The site on this target, a thioredoxin-dependent peroxiredoxin from unclassified Halobacteriales, posed a problem of charge and water. It was mostly loop and rich in acidic side chains, with scattered hydrophobic groups and arginines, and a binder had to pay for every charged group it pulled out of solvent.

Target: MLSEGDTAPDFVLPGTDGDEIGLFALADALEQGPAVIAFYRFDFHPACTDQVCAIRDLEWFEFMAGTRTVAISTDSAFSHRAFAREHDIDFPLLSDDTGTVSDTYGVLSDGVADHGLVSNRATFVVDTDWTVRYAWAADDLDDKPDLRPVKRTLESMA

Starting nanobody, numbered sequentially along the chain: EVQLQASGGGLVQPGGSLRLSCAASGISFSRVSMSWYRQAPGKQREVVATIRKIGIEGYQDSVEGRFTISRDMAKNTVYLQMNSLKPEDTAVYFCNAVYYGLRLENYWGQGTQVTVSS

A model of the two together, with the target as the first chain:
Amino acid sequence: MLSEGDTAPDFVLPGTDGDEIGLFALADALEQGPAVIAFYRFDFHPACTDQVCAIRDLEWFEFMAGTRTVAISTDSAFSHRAFAREHDIDFPLLSDDTGTVSDTYGVLSDGVADHGLVSNRATFVVDTDWTVRYAWAADDLDDKPDLRPVKRTLESMA
Amino acid sequence: EVQLQASGGGLVQPGGSLRLSCAASGISFSRVSMSWYRQAPGKQREVVATIRKIGIEGYQDSVEGRFTISRDMAKNTVYLQMNSLKPEDTAVYFCNAVYYGLRLENYWGQGTQVTVSS
């Protein structure tokens, strides 16, 4: 897994904001400000729904003009669009269907519930200079992310 | 072209109220998050309040309970109701629109001066 101080890998992934399907380029986002990158296992799974909805509900407002939040799983962008619409997710859900980006971040799982390429639950903060400033991954299926350290990291970078 | 026009600033005594307005053209409020920022002399610009495209509101701690952000979708206008104003609220106030989805678009309006003084 990537650690604090590592250089974050670049990517371009298909995704959705619940309305349109298109491409998200990390490089373009980092020109505007830091990125918060969350990895999760499955659209519609209760624990993953809780994770993505907690990110939706977090009070990020002081960072919203420059900071871009995205969440990544190996589900298709079409699954993501249905998931975003059902839960009013207003940030991009990105499709890493080959597992390549999850692997370069060191968070690709061998399989979960008889599914192959599955991203582990993880959270990264990437600075505009491509430096990882925060990195967390679940040790097991039941670990829940704590988003307070993510907010503190963004505050220290402002 | 996207245009954001902020108005409603002025001089007010401590404890008073003002309502700021930001009329938008060239964007749809159903697709953007709208925010109010302020900048006091010699200070960095800071976010005051946000209303997301999905309707979730957020407030800076120092204004929570005193300021209210709202929007009128029919008029394509966002408001900031500022009550119980303090000298510390003296600043130029700016409105901002951000596409939250895949588009990386960020727009700023002109500022409106708010002065809280005896």
């Amino acid at each position: 897994m990537l650690s604090e101080g590592d250089t974050a890998p670049d990517f371009v992934l298909p995704g959705t904001d619940g309305d349109e399907i298109g491409l998200f380029a990390l490089a373009d986002a980092l020109e505007q400000g830091p990125a918060v990158i969350a990895f999760y296992r499955f659209d519609f799974h209760p624990a993953c729904t809780d994770q993505v909805c907690a990110i939706r509900d977090l009070e990020w407002f002081e960072f919203m003009a420059g900071t871009r939040t995205v969440a990544i799983s190996t589900d298709s962008a079409f699954s993501h669009r249905a998931f975003a619409r059902e839960h009013d997710i207003d940030f991009p859900l990105l499709s890493d269907d080959t597992g390549t980006v999850s692997d370069t971040y060191g968070v690709l799982s061998d399989g979960v519930a008889d599914h192959g390429l599955v991203s582990n639950r993880a959270t990264f903060v990437v600075d505009t200079d491509w430096t990882v400033r925060y990195a967390w991954a679940a040790d097991d299926l039941d670990d829940k992310p704590d988003l307070r350290p993510v907010k503190r990291t963004l505050e220290s970078m402002a | 072209e996207v245009q954001l026009q902020a108005s409603g600033g002025g001089l007010v005594q401590p404890g008073g109220s003002l309502r700021l307005s930001c009329a938008a053209s060239g964007i749809s409020f159903s697709r953007v998050s709208m925010s109010w920022y302020r900048q006091a002399p010699g200070k960095q610009r800071e976010v005051v309040a946000t209303i997301r495209k999905i309707g979730i509101e957020g407030y800076q701690d120092s204004v929570e309970g005193r300021f209210t952000i709202s929007r009128d979708m029919a008029k394509n206008t966002v408001y900031l109701q500022m009550n119980s104003l303090k000298p510390e609220d003296t600043a130029v106030y700016f409105c901002n629109a951000v596409y939250y989805g895949l588009r990386l678009e960020n727009y700023w309006g002109q500022g409106t001066q708010v002065t809280v003084s005896s």

All structures and binding changes here were computed predictions, not observations. Each mutant was built on the best design so far, the incumbent, and compared with it.

## Mutant 1: R52H

When it came to R52H, predicted binding got far worse. The binder's Arg52, in CDR2, had formed a salt bridge with the target's Asp90 and a hydrogen bond to the backbone of its Arg56. With histidine, no reliable complex emerged. Shorter and mostly neutral, it probably could not replace either interaction.

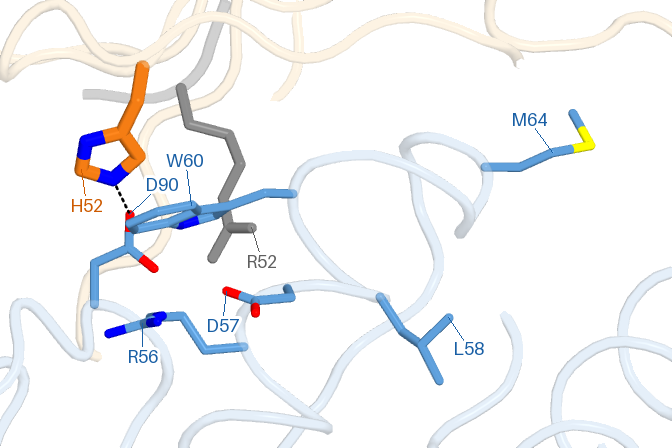
R52H near the target's Arg56 and Asp90, with the old side chain gray, the new one orange and target residues blue. In every panel, a dashed line is a polar contact in that particular model; a bond that most other predictions lack is treated as absent in the text.

## Mutant 2: S33G

For S33G, the predicted call was no real difference. Ser33, in CDR1, had only grazed the target's Met64, and glycine made no lasting contact, so there seemed little to lose. Serine stayed.

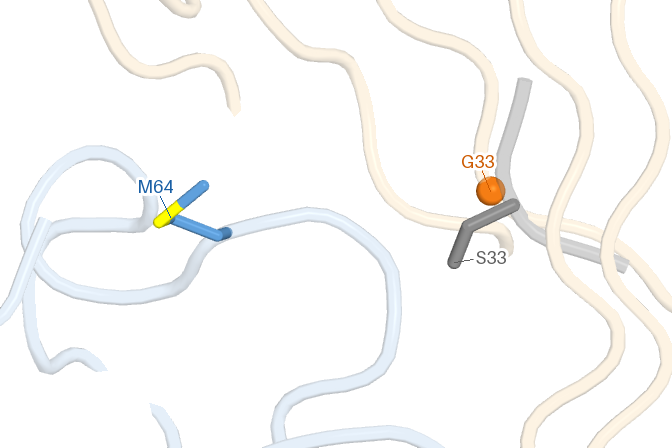
S33G beside the target's Met64.

## Mutant 3: K53R and Y100N

I'd call K53R with Y100N a winner for predicted binding. In CDR2, Arg53 kept the lysine's packing against the target's Asp90 and added a hydrogen bond to the backbone of Asp17. In CDR3, Tyr100 had merely brushed the surface around the target's Arg68, whereas Asn100 hydrogen-bonded to that arginine. A compact amide plausibly suited this polar spot, though the mutations arrived together and shared the credit. Both were carried forward.

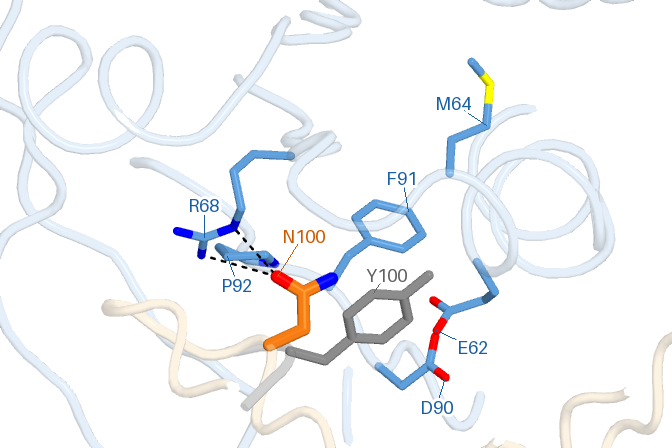
Y100N among the target's Met64, Arg68, Asp90 and Pro92.

## Mutant 4: R31K

With R31K, predicted binding stayed about where it was. In the incumbent, Arg31 of CDR1 formed salt bridges with the target's Asp17 and Asp19. Lysine kept only the Asp19 pairing, at no evident cost, and was not adopted.

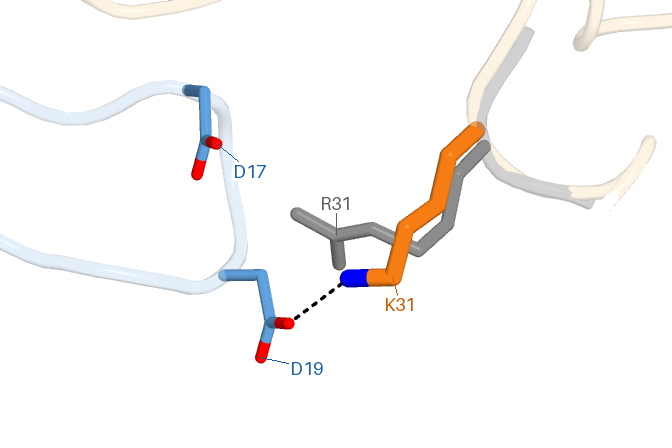
R31K with the target's Asp17 and Asp19.

## Mutant 5: R53G

The prediction for R53G was essentially no change. Glycine gave up both the hydrogen bond to the target's Asp17 backbone and the packing on Asp90. Arg53 stayed, but its side chain looked dispensable, which hinted that Asn100 had mattered more in the earlier pair.

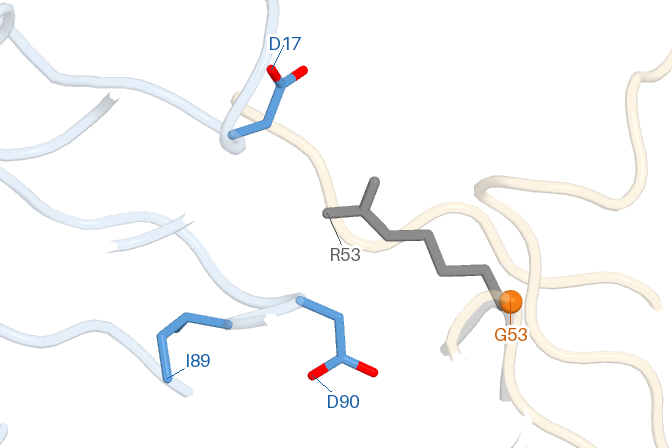
R53G near the target's Asp17, Ile89 and Asp90.

## Mutant 6: R53Y and I54H

I'd count R53Y with I54H a loss for predicted binding. Tyr53 traded the target's Asp17 for backbone hydrogen bonds to Asp88 and Ile89. Ile54 had packed against the target's Arg56, Asp88 and Asp90; histidine lost Asp88 but hydrogen-bonded to Asp90. Further contacts appeared elsewhere, to no avail. The new polar bonds may not have repaid their desolvation, but neither mutation could be blamed alone.

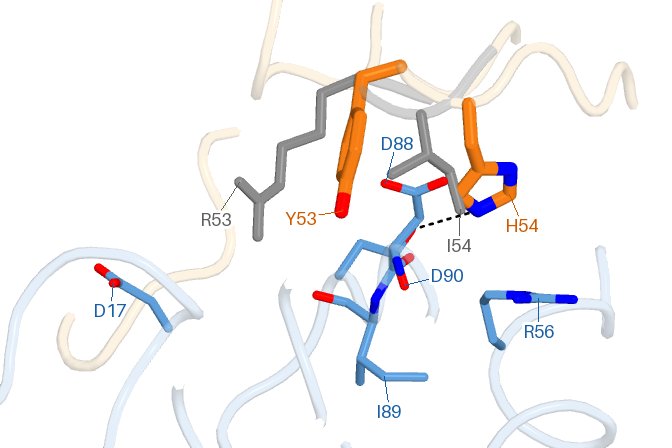
R53Y and I54H with the target's Asp17, Arg56, Asp88, Ile89 and Asp90.

## Mutant 7: I54P and E57D

As for I54P with E57D, predicted binding fell sharply. Pro54 lost all of the isoleucine's packing, and Asp57 lost the glutamate's faint touch on the target's Glu59. The pose shifted, breaking the hydrogen bonds from the binder's Arg52 and Arg53 to target backbone. I suspected proline of distorting CDR2, though it was never tested alone.

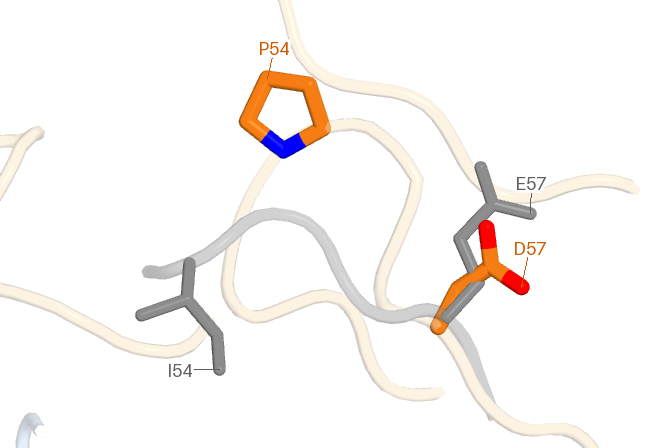
I54P and E57D, with the old binder laid onto the new pose and no target residue close enough to draw.

## Mutant 8: L102W

For L102W, the predicted call was worse. Leu102, in CDR3, lay against the target's Gly15, Thr16, Gly22 and Leu23. Tryptophan kept these and reached Asp17 and Phe24 too, so lost contact was not the explanation. Perhaps the indole fitted awkwardly on a patch made largely of backbone.

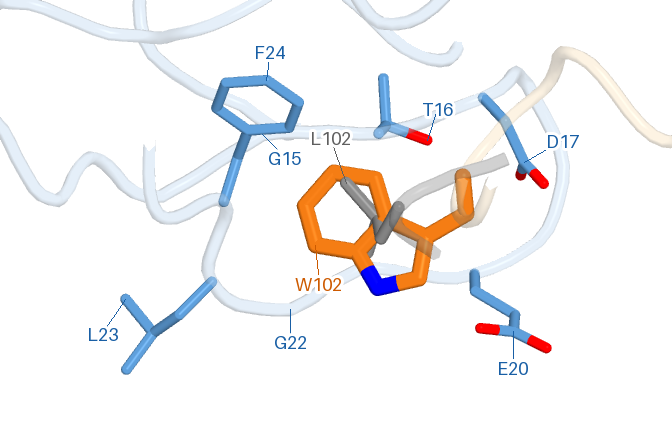
L102W over the target's Gly15, Thr16, Asp17, Gly22, Leu23 and Phe24.

## Mutant 9: L102P

I'd call L102P a predicted gain in binding. Proline kept the target's Gly15, Thr16 and Gly22 while letting go of Leu23. Elsewhere, the binder's Arg52 gained a hydrogen bond to the Leu58 backbone, Arg53 a salt bridge with Asp17, and Gln60 packing on Phe61, while Tyr99 lost its bond to Asp17. The compact ring may have stiffened CDR3 in a shape that seated the whole binder better. This mutant became the incumbent.

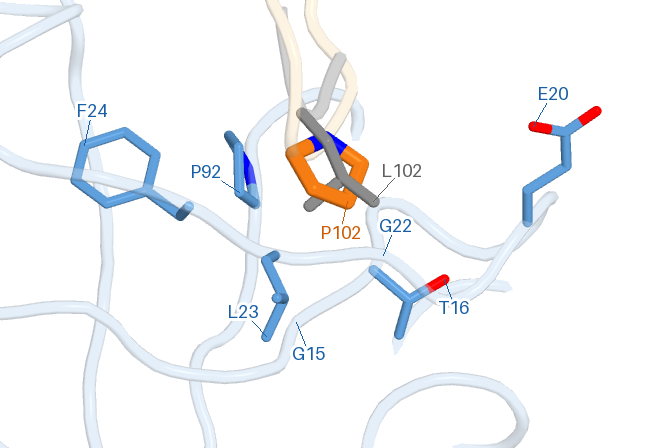
L102P over the target's Gly15, Thr16, Gly22 and Leu23.

## Mutant 10: I54R

When it came to I54R, predicted binding got much worse. Arginine formed a salt bridge with the target's Asp88, but came close to the like-charged Arg85 and abandoned the isoleucine's packing on Arg56 and Asp90. The pose moved, and the binder's Arg52 and Arg53 lost contacts too. Even beside acids, this position seemed to prefer a branched hydrocarbon.

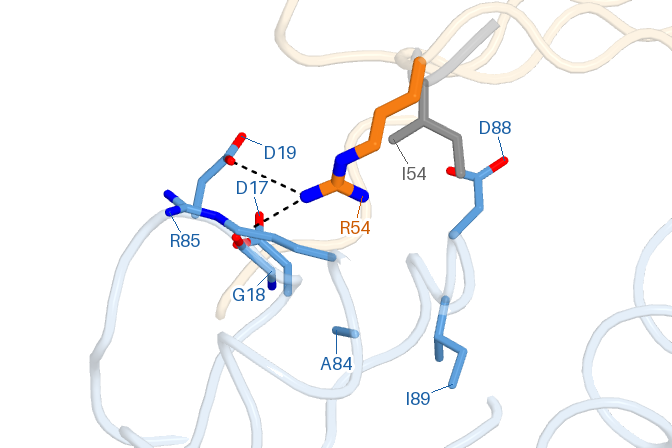
I54R near the target's Arg85, Asp88 and Ile89, with the old binder laid onto the new pose.

## Mutant 11: Y99S and R103N

The predicted verdict on Y99S with R103N was weaker binding. Both CDR3 residues had made only glancing contacts, Tyr99 with the target's Asp17, Asp19 and Glu20, and Arg103 with Leu23 and Arg68. Ser99 bonded to Arg68 through its backbone, while Asn103 held nothing steadily. The pose shifted, costing the binder's Gly101 its bond to Arg68, and Val47 and Gln60 their packing on Phe61. One or both original residues may have supported the loop's shape.

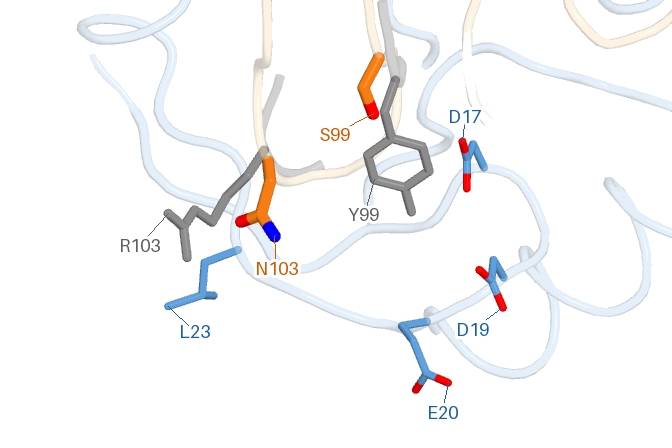
Y99S and R103N near the target's Asp17, Asp19, Glu20 and Leu23.

## Mutant 12: R52E and N100I

I'd call R52E with N100I a heavy loss for predicted binding. No credible complex remained. Glutamate put a negative charge where Arg52 had paired with the target's Asp90, and isoleucine could not reproduce the Asn100 side-chain bond to Arg68. Given R52H, losing the arginine might have been enough by itself.

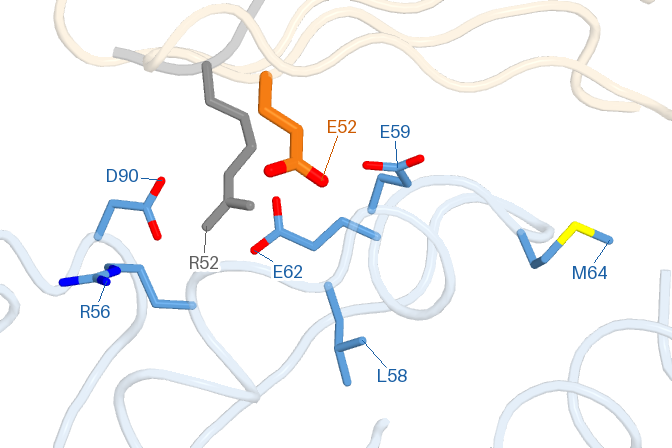
R52E near the target's Arg56, Leu58, Met64 and Asp90.

## Mutant 13: S33D

With S33D, predicted binding got better. Ser33 had no stable target contact, and the aspartate's only notable one was a close approach to the target's like-charged Asp90, so the contacts did not explain the gain. Asp33 might have helped orient the binder's own Arg52, but that was conjecture. It was carried forward.

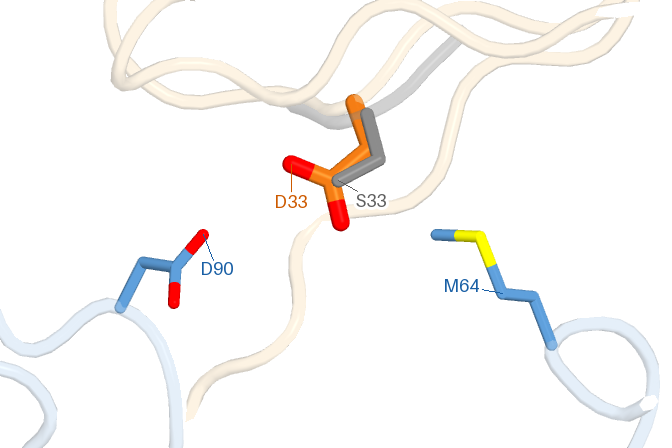
S33D near the target's Met64 and Asp90.

## Mutant 14: P102I

For P102I, the predicted call was worse. In this incumbent, Pro102 covered the target's Gly15, Thr16, Gly22, Leu23 and Phe24, and isoleucine covered the same residues. That pointed to proline's shape or backbone restraint, rather than hydrophobic contact alone, as its advantage.

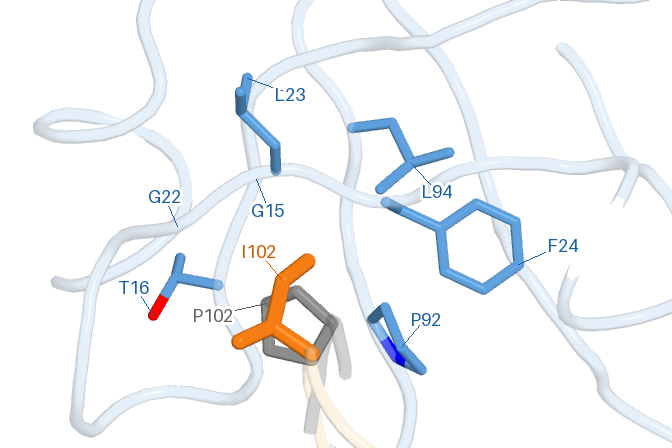
P102I over the target's Gly15, Thr16, Gly22, Leu23 and Phe24.

## Mutant 15: N100R and P102Q

I'd put N100R with P102Q down as a predicted loss in binding. Asn100 had hydrogen-bonded to the target's Arg68 and the Asp90 backbone; arginine turned instead to the backbone of Met64 and Thr67. Gln102 bonded to Arg68 through its backbone, but packed only on Gly22 and Leu23. The pose shifted, and a new salt bridge from the binder's Arg103 to Asp28 did not compensate. Either mutation could have unsettled the loop.

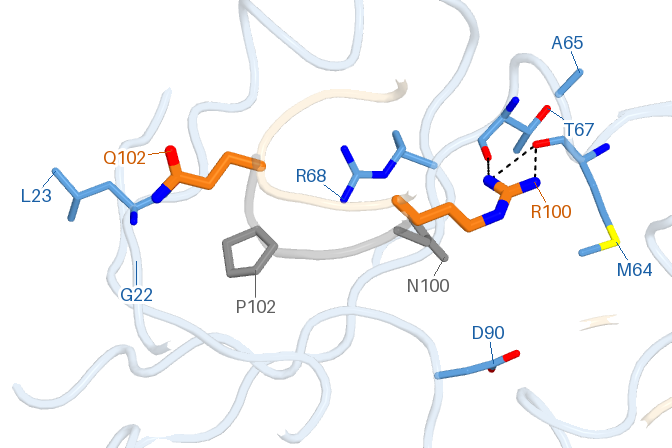
N100R and P102Q with the target's Gly22, Leu23, Met64, Thr67, Arg68 and Asp90.

## Mutant 16: R31A

As for R31A, predicted binding hardly moved. Alanine gave up the salt bridge to the target's Asp19 and made no steady contact in its place. As with R31K, this suggested that water competed well for these ion pairs. Arg31 stayed.

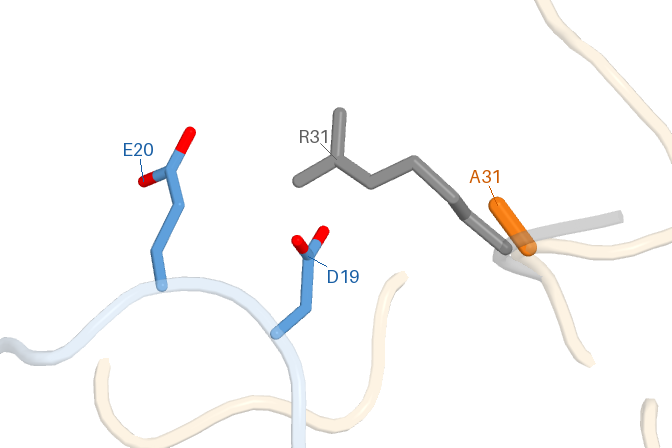
R31A near the target's Asp19 and Glu20.

## What the target wanted

The best design carried S33D, K53R, Y100N and L102P. It had a confidently modelled interface and was predicted to bind far better than the start.

Final nanobody: EVQLQASGGGLVQPGGSLRLSCAASGISFSRVDMSWYRQAPGKQREVVATIRRIGIEGYQDSVEGRFTISRDMAKNTVYLQMNSLKPEDTAVYFCNAVYNGPRLENYWGQGTQVTVSS

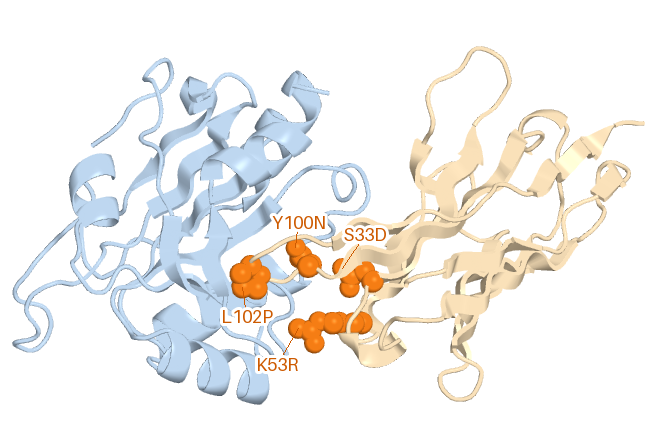
The final complex, with the target pale blue, the binder pale orange and side chains that differ from the start as orange spheres.

In CDR2, the predictions favored arginine at 52, pairing with the target's Asp90 and the Arg56 backbone, and a branched hydrophobe at 54, against Arg56, Asp88 and Asp90. In CDR3, they favored a small polar residue at 100, joining Gly101 in bonding to the target's Arg68, and proline at 102, on the patch around Gly15 and Gly22. The binder's Val47, Thr50 and Gln60 packed on the target's Phe61, although none was varied. Aspartate was preferred at binder position 33 for unclear reasons, while the arginines at 31 and 53 were individually expendable.

The predictions argued against replacing Arg52 or Ile54, putting larger side chains at 102, and trimming Tyr99 and Arg103 together. Extra contacts or positive charge did not reliably help on this acidic surface, and every mutant that shifted the pose was predicted to bind less well.